# Fitting a nanobody to a nucleotide kinase

The starting design is a 123-residue nanobody that meets its target, a nucleotide kinase from Erysipelotrichia, with CDR2, CDR3 and part of its framework. Nobody has measured binding here: every structure and outcome is a computer prediction.

Target sequence: MVKIITGKVNAGKTTTLLKTYRLDRKGDGFAAIKKMNGNEVYGYNMFHLSNDNIIPWMVHQKYFLRDFTKTGKFGPFYLNLDLLAMLESIIDELIAQRISPIYLDEVGVLEINGGGYHNILKKLLSSGLDLVITVRDDLVKPVASHFDIKDYELVQVQGEE

Starting nanobody: QVQLVETGGGLVQAGGSLRLSCVASGGTISTYNMGWFRQAPGKERDFVAGIWSVGGYTYYQDSVKGRFTISRDNAKNTVYLQMNSLKPEDTAVYYCKAVRLSRASGGRRYEVWGRGTLVTVSS

In silico complex, binder last:
Amino acid sequence: MVKIITGKVNAGKTTTLLKTYRLDRKGDGFAAIKKMNGNEVYGYNMFHLSNDNIIPWMVHQKYFLRDFTKTGKFGPFYLNLDLLAMLESIIDELIAQRISPIYLDEVGVLEINGGGYHNILKKLLSSGLDLVITVRDDLVKPVASHFDIKDYELVQVQGEE
Amino acid sequence: QVQLVETGGGLVQAGGSLRLSCVASGGTISTYNMGWFRQAPGKERDFVAGIWSVGGYTYYQDSVKGRFTISRDNAKNTVYLQMNSLKPEDTAVYYCKAVRLSRASGGRRYEVWGRGTLVTVSS
């Protein structure tokens, strides 16, 4: 089963993913926690759901001080590529142990272009595990088409009040 | 059931070093993801360092990267935190945590915390 939590930017998709995990207390995954500098995005930290580890994931280029040993780039952000290698290894182990569901936050353009969670998501889709992903509402169809996701449950988030 | 006891805390001058130990009993930790967290006075518990059970991957909070090293010795059922170049802002109670996902409970999280050990870094 694939569940897609969708909504506009800042509509509360990450919050909804975290609430879903906390209610079920099963599985594992990763949430992208935004860091702000005033009104501007500083970057994102990766939050590992099962162990509460927090690891720098992305830093906006205007704030980047060469913080990552292996560095990628996506739009205005520098990416921590060592983190991606670690996440792939963790996902391989979760698949081997049949840990389900698996939560992936912020699936979108980076993944459609073969970066970020692309390889991880392909592995998970072929594994038979249940998935919960967040996708911006205008990217649901492009993501589903790219990864050949034919059957999914859609959960629309309208924004927090 | 696993129980965790931290040792090695104490008073140290800025620039100094301490080595924390987390000894497990009542079960092995070789299949657990282990971590160190700290709680400064008046603050919430904060992640410091982690070590994954498979592959030995390590994670560090930015403020400690390059100064702190997490390691494990499965034969001694122990996790270490080597803390070098200590700063007054490192003053906190340090907690060890063990986490695994229980296949018997359908993948539910099983976690255990130690009692903590106080580290005080004087300026």

Numbering runs sequentially along each chain, without an antibody scheme. The nanobody's CDR2 lies against the target helix bearing Met86, Ser89, Ile90 and Glu93. CDR3 reaches the target's stretches from Asp24 to Asp28 and Leu49 to Asp52, while framework residues Phe37 and Phe47 rest on the target's Asp52 and Asn53. All substitutions are in the nanobody, each candidate building on the best design so far.

## CDR3 and the edge of CDR2

If we change Thr58 to Trp and Gly107 to Tyr, does the binder hold on any differently? Yes, its predicted hold is far weaker, with no reliable placement on the target. Thr58 only grazed the target's Met86, while Gly107 made a backbone hydrogen bond with the target's Gly27. Either bulky ring could be crowding the interface.

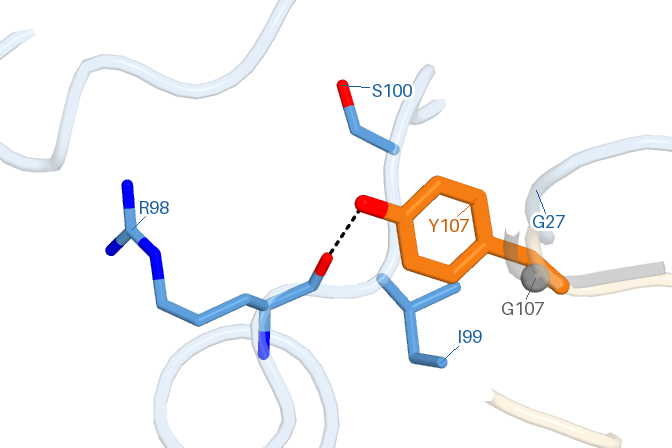
Gly107 to Tyr near the target's Gly27, Arg98, Ile99 and Ser100, with old side chains in gray, new ones in orange and target residues in blue. Here and below, any dashes link polar atoms that lie close in one sampled model; some don't hold up in repeat predictions, and the text doesn't count them.

Would you expect Lys97 to Ile to help the binder engage? No, it should hinder engagement severely, and the complex becomes uncertain. Lys97 formed a salt bridge with the target's Asp52 and a hydrogen bond to the backbone of Asn51. Isoleucine can make neither, which probably explains the loss.

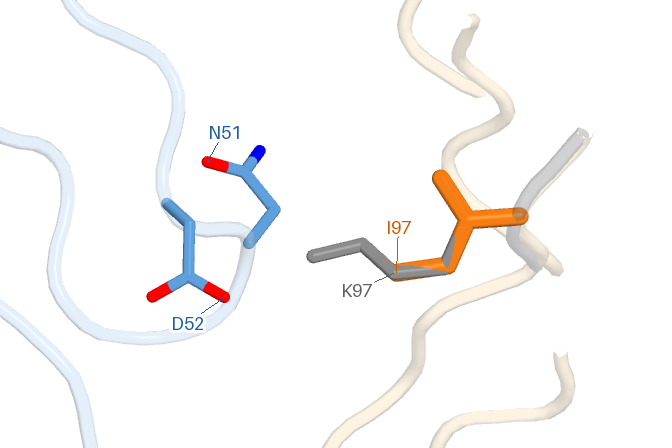
Lys97 to Ile, laid onto the earlier pose, with the target's Asn51 and Asp52.

Does binding drop with Gly106 to Glu and Gly107 to Ser? Yes, it is predicted to drop sharply, leaving no trustworthy arrangement. Gly106 brushed the target's Lys26 and Ser100, beside Gly107's bond to Gly27. Glycine permits backbone shapes that other residues resist, so the loop may need that freedom at one or both positions.

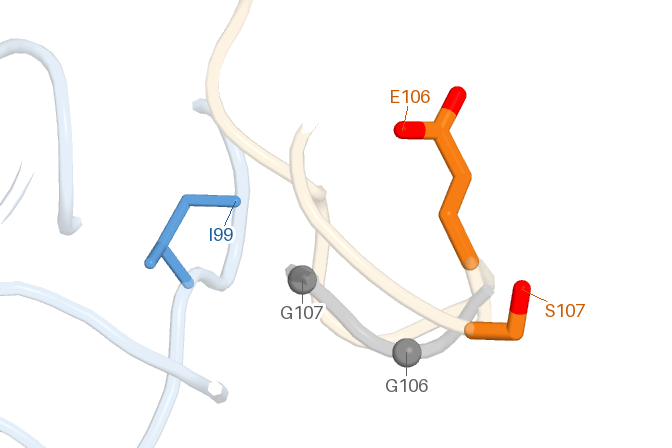
Gly106 to Glu and Gly107 to Ser, laid onto the earlier pose, with the target's Ile99.

Do Ser102 to Asp and Arg108 to Leu alter the hold? Not really; the prediction is about the same. Position 102 makes no lasting contact either way. Leu108 gives up arginine's hydrogen bond to the target's Asp24 backbone but lies against Arg25 as well as Lys26. The binder's Lys97 also loses its bond to the target's Asn51, suggesting that its salt bridge matters more.

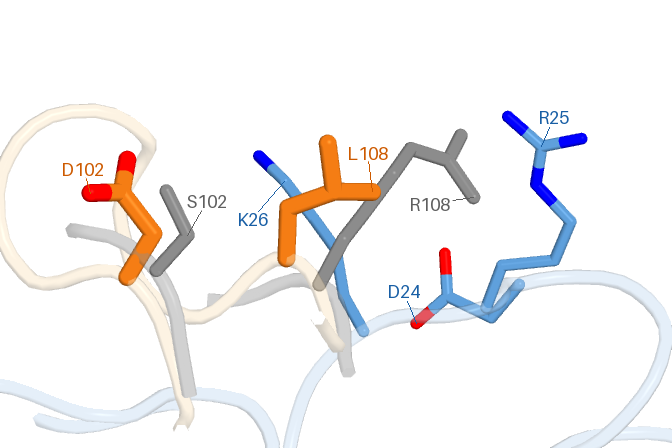
Arg108 to Leu and Ser102 to Asp, with the target's Asp24, Arg25 and Lys26.

Should Leu101 to Gln and Arg109 to Tyr help engagement? No, they are expected to hurt badly, and the binder finds no convincing seat. Leu101 nestled among the target's Asp28, Ser50 and Ile99. Arg109 bridged to the target's Asp52 and hydrogen-bonded to the backbone of Leu49 and Ser50. With both replaced, the blame cannot be divided.

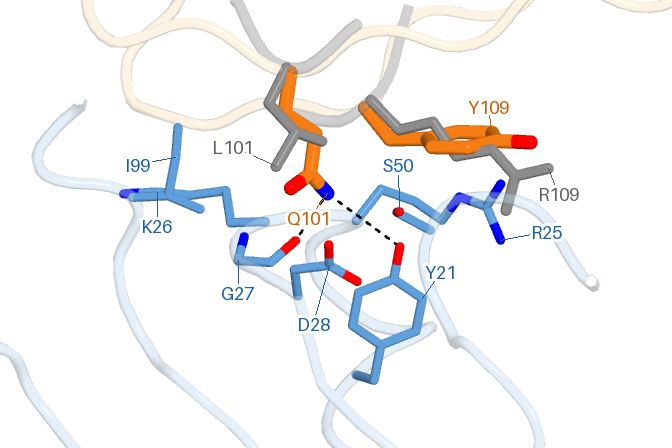
Leu101 to Gln and Arg109 to Tyr, with the target's Arg25, Asp28, Ser50 and Ile99.

Does binding fall with Val99 to Gln and Leu101 to Ser? Yes, computed binding falls steeply, and the placement is unresolved. Val99 rested on the target's Asn51. Serine is too short to fill leucine's space beside the target's Ile99, though the longer Gln99 could also contribute.

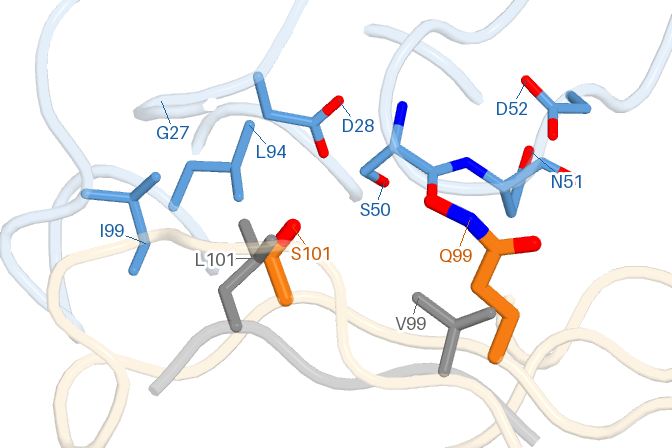
Val99 to Gln and Leu101 to Ser, with the target's Asp28, Ser50, Asn51 and Ile99.

Does Leu101 to Lys alone make a difference? Yes, the predicted hold is much weaker, again without a dependable pose. Lysine could in principle pair with the target's Asp28, but this spot appears to prefer a branched, nonpolar side chain against Ser50 and Ile99.

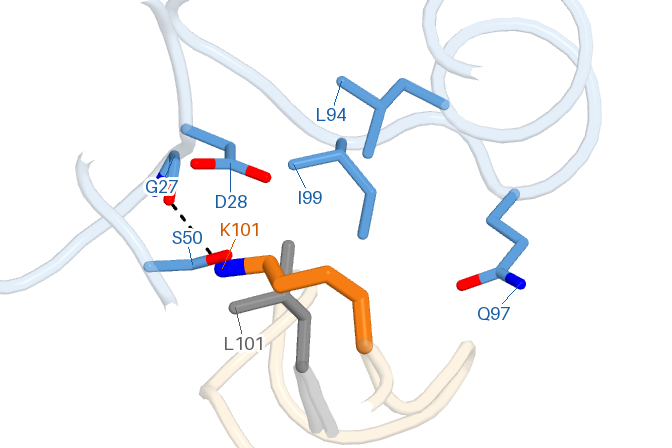
Leu101 to Lys, with the target's Asp28, Ser50, Leu94 and Ile99.

Would Tyr59 to Phe and Arg108 to Ile help? No, predicted engagement is essentially unchanged. Phe59 keeps tyrosine's contacts with the target's Asn53, Ile55 and Met86, so the ring seems sufficient here. Ile108 merely skims the target's Arg25 and Lys26, another sign that arginine's bond to Asp24 is dispensable.

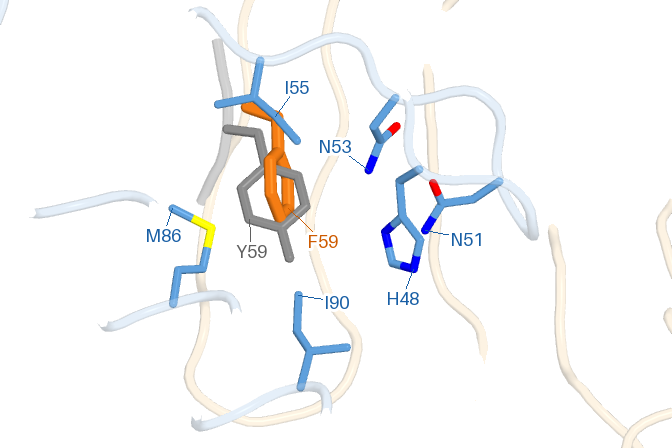
Tyr59 to Phe, with the target's His48, Asn53, Ile55 and Met86.

Does binding drop with Leu101 to Arg and Arg109 to Leu? Yes, modelled binding drops heavily, and no clear complex emerges. Leucine cannot make Arg109's salt bridge to the target's Asp52. But putting a positive charge at the binder's position 101 was already damaging by itself, so that substitution may be explanation enough.

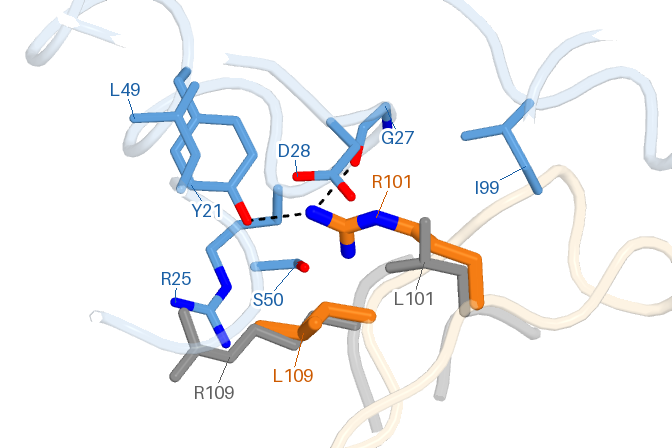
Leu101 to Arg and Arg109 to Leu, with the target's Arg25, Asp28, Ser50 and Ile99.

## CDR2 and the target helix

If we swap Ser53 to Arg and Gly55 to Lys, does the hold change? Yes, the binder is predicted to hold far better, and this becomes the best design so far. Neither original residue had a steady contact. Now Arg53 forms a salt bridge with the target's Glu93, and Lys55 brushes Ser89. The binder's Trp52 also gains contact and a hydrogen bond with that glutamate. Better pairing with the acid is a plausible cause, although neither substitution was tried alone.

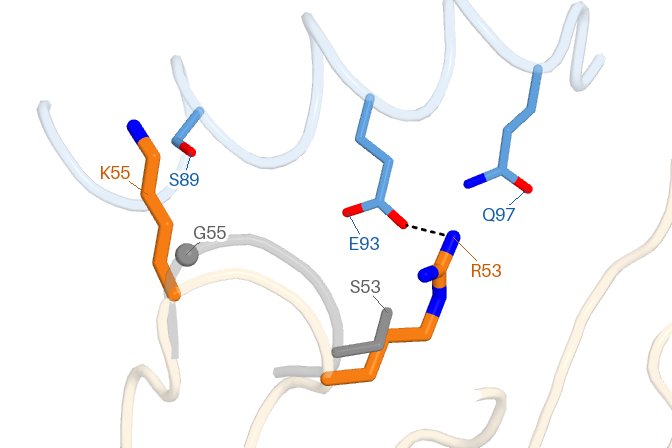
Ser53 to Arg and Gly55 to Lys, with the target's Ser89, Glu93 and Gln97.

Should Trp52 to Tyr help engagement? No, it is expected to make little difference, so tryptophan stays. Tyrosine keeps contact with the target's His48 and Ile90, adds Met86, and hydrogen-bonds to His48 instead of Glu93. Nearby, the binder's Tyr59 moves its hydrogen bond from the target's His48 to Asn53, and the binder's Tyr57 gains one to Ser89. These exchanges seem to even out.

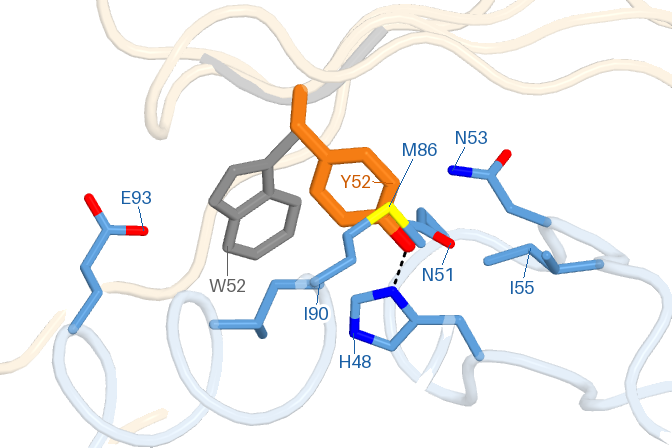
Trp52 to Tyr, with the target's His48, Met86, Ile90 and Glu93.

Does binding drop with Trp52 to Arg? Yes, it is predicted to drop. Arginine makes a salt bridge with the target's Glu93 and still touches Ile90, but loses His48. An aromatic ring spanning this patch seems more valuable than another charge pair.

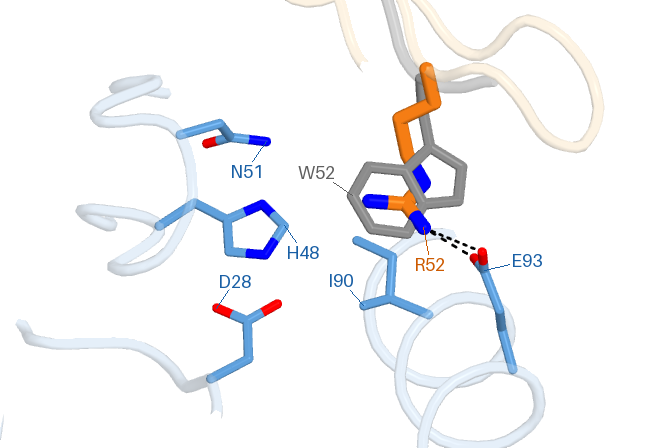
Trp52 to Arg, with the target's His48, Ile90 and Glu93.

Do Tyr59 to Arg and Arg103 to Leu change the hold? Yes, the computed hold is far worse, and the binder's position is in doubt. Tyr59 covered the target's Asn53, Ile55 and Met86 and hydrogen-bonded to His48, whereas Arg103 by now only skimmed Gln97 and Arg98. Putting a charge on that partly nonpolar patch is the likelier culprit.

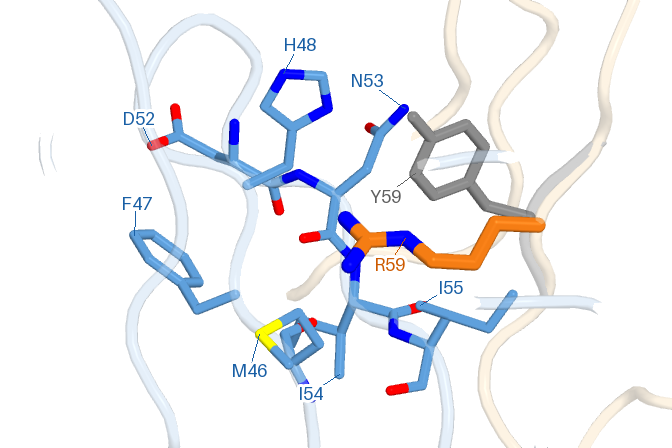
Tyr59 to Arg, laid onto the earlier pose, with the target's His48, Asn53 and Ile55.

## Across both loops

Would you expect Val99 to Thr to help? Yes, it should, and the substitution is carried forward. Valine had only glancing contact with the target's Ser50 and Asn51 in the best design so far, while threonine settles against Asn51. A similar shape with a hydroxyl may suit these polar neighbors, though no new hydrogen bond appears.

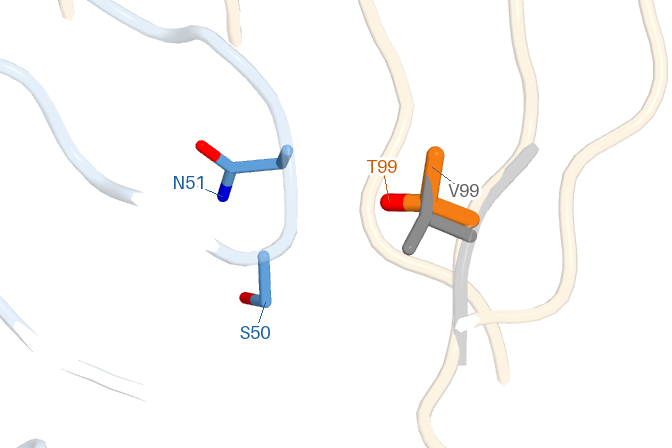
Val99 to Thr, with the target's Ser50 and Asn51.

Does binding fall with Arg53 to Asp and Tyr57 to Asn? Yes, predicted binding falls a long way. Asp53 loses the salt bridge to the target's Glu93 and may repel it, while Asn57 keeps Met86 but loses Ser89. The binder's Val54 and Arg108 also slip off the target's Glu93 and Lys26, respectively. Both substitutions may contribute.

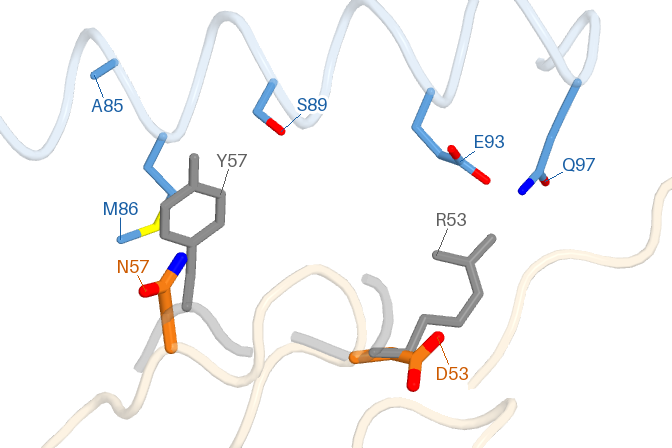
Arg53 to Asp and Tyr57 to Asn, with the target's Met86, Ser89 and Glu93.

Does the hold shift with Lys55 to Gln and Arg109 to Leu? Not really; the prediction stays level, and neither is kept. Gln55 loses the hydrogen bond that lysine now makes to the target's Ser89. Leu109 gives up the Asp52 salt bridge and the Leu49 hydrogen bond, but still leans on the target's Arg25 and Ser50, with its backbone bonded to Arg25. Relief from repulsion by Arg25 may offset the losses. This also points toward position 101 in the earlier pairings, although the surrounding design has changed.

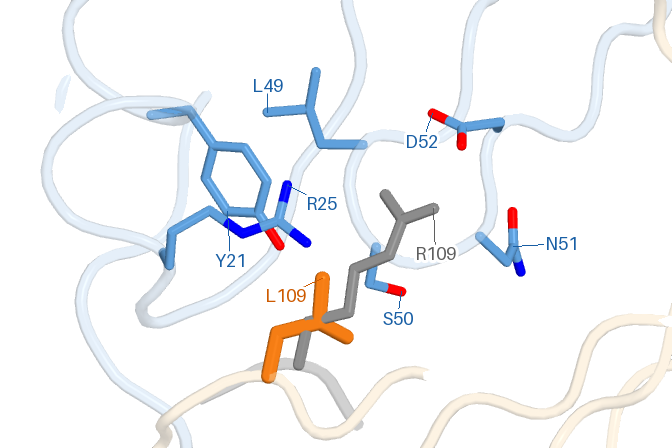
Arg109 to Leu, with the target's Arg25, Leu49, Ser50 and Asp52.

Should Thr58 to Leu and Arg103 to Thr help engagement? Yes, they are predicted to help, and both are kept. Leu58 only grazes the target's Ile55. Thr103 stays against the target's Gln97 but loses arginine's hydrogen bond to its backbone, while the binder's Tyr57 gains one to the target's Ser89. These contacts do not clearly explain the gain or assign it to either substitution.

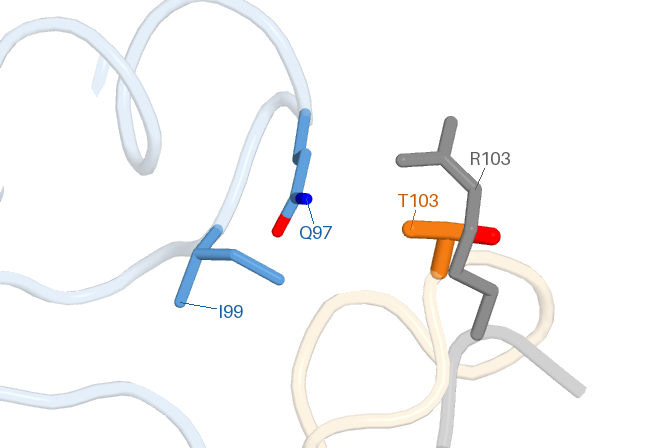
Arg103 to Thr, with the target's Gln97 and Ile99.

## The whole interface

The best design overall carries Ser53 to Arg, Gly55 to Lys, Thr58 to Leu, Val99 to Thr and Arg103 to Thr. It is predicted to bind far better than the start, with a confidently modelled interface.

Final nanobody: QVQLVETGGGLVQAGGSLRLSCVASGGTISTYNMGWFRQAPGKERDFVAGIWRVKGYLYYQDSVKGRFTISRDNAKNTVYLQMNSLKPEDTAVYYCKATRLSTASGGRRYEVWGRGTLVTVSS

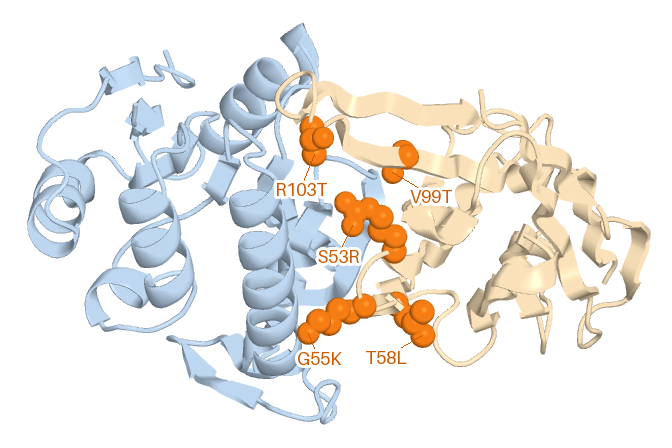
The final complex, with the target in pale blue, the binder in pale orange and side chains that differ from the start as orange spheres.

In CDR3, the predictions favor a positive Lys97 facing the target's Asp52, a nonpolar Leu101 beside its Ile99, and a compact, polar Thr99 against its Asn51. Binder positions 102, 108 and 109 look more forgiving.

In CDR2, they favor tryptophan or tyrosine at 52 over the target's His48 and Ile90, and an aromatic ring at 59 over its Ile55 and Met86. Paired substitutions also support a positive residue at 53 facing the target's Glu93, and Tyr57 along its helix.

The predictions argue against a nonpolar residue at binder position 97, a charge at 101 and arginine at 52. Less directly, they warn against polar residues at 101, arginine at 59, an acid at 53, and replacing the glycines at 106 and 107.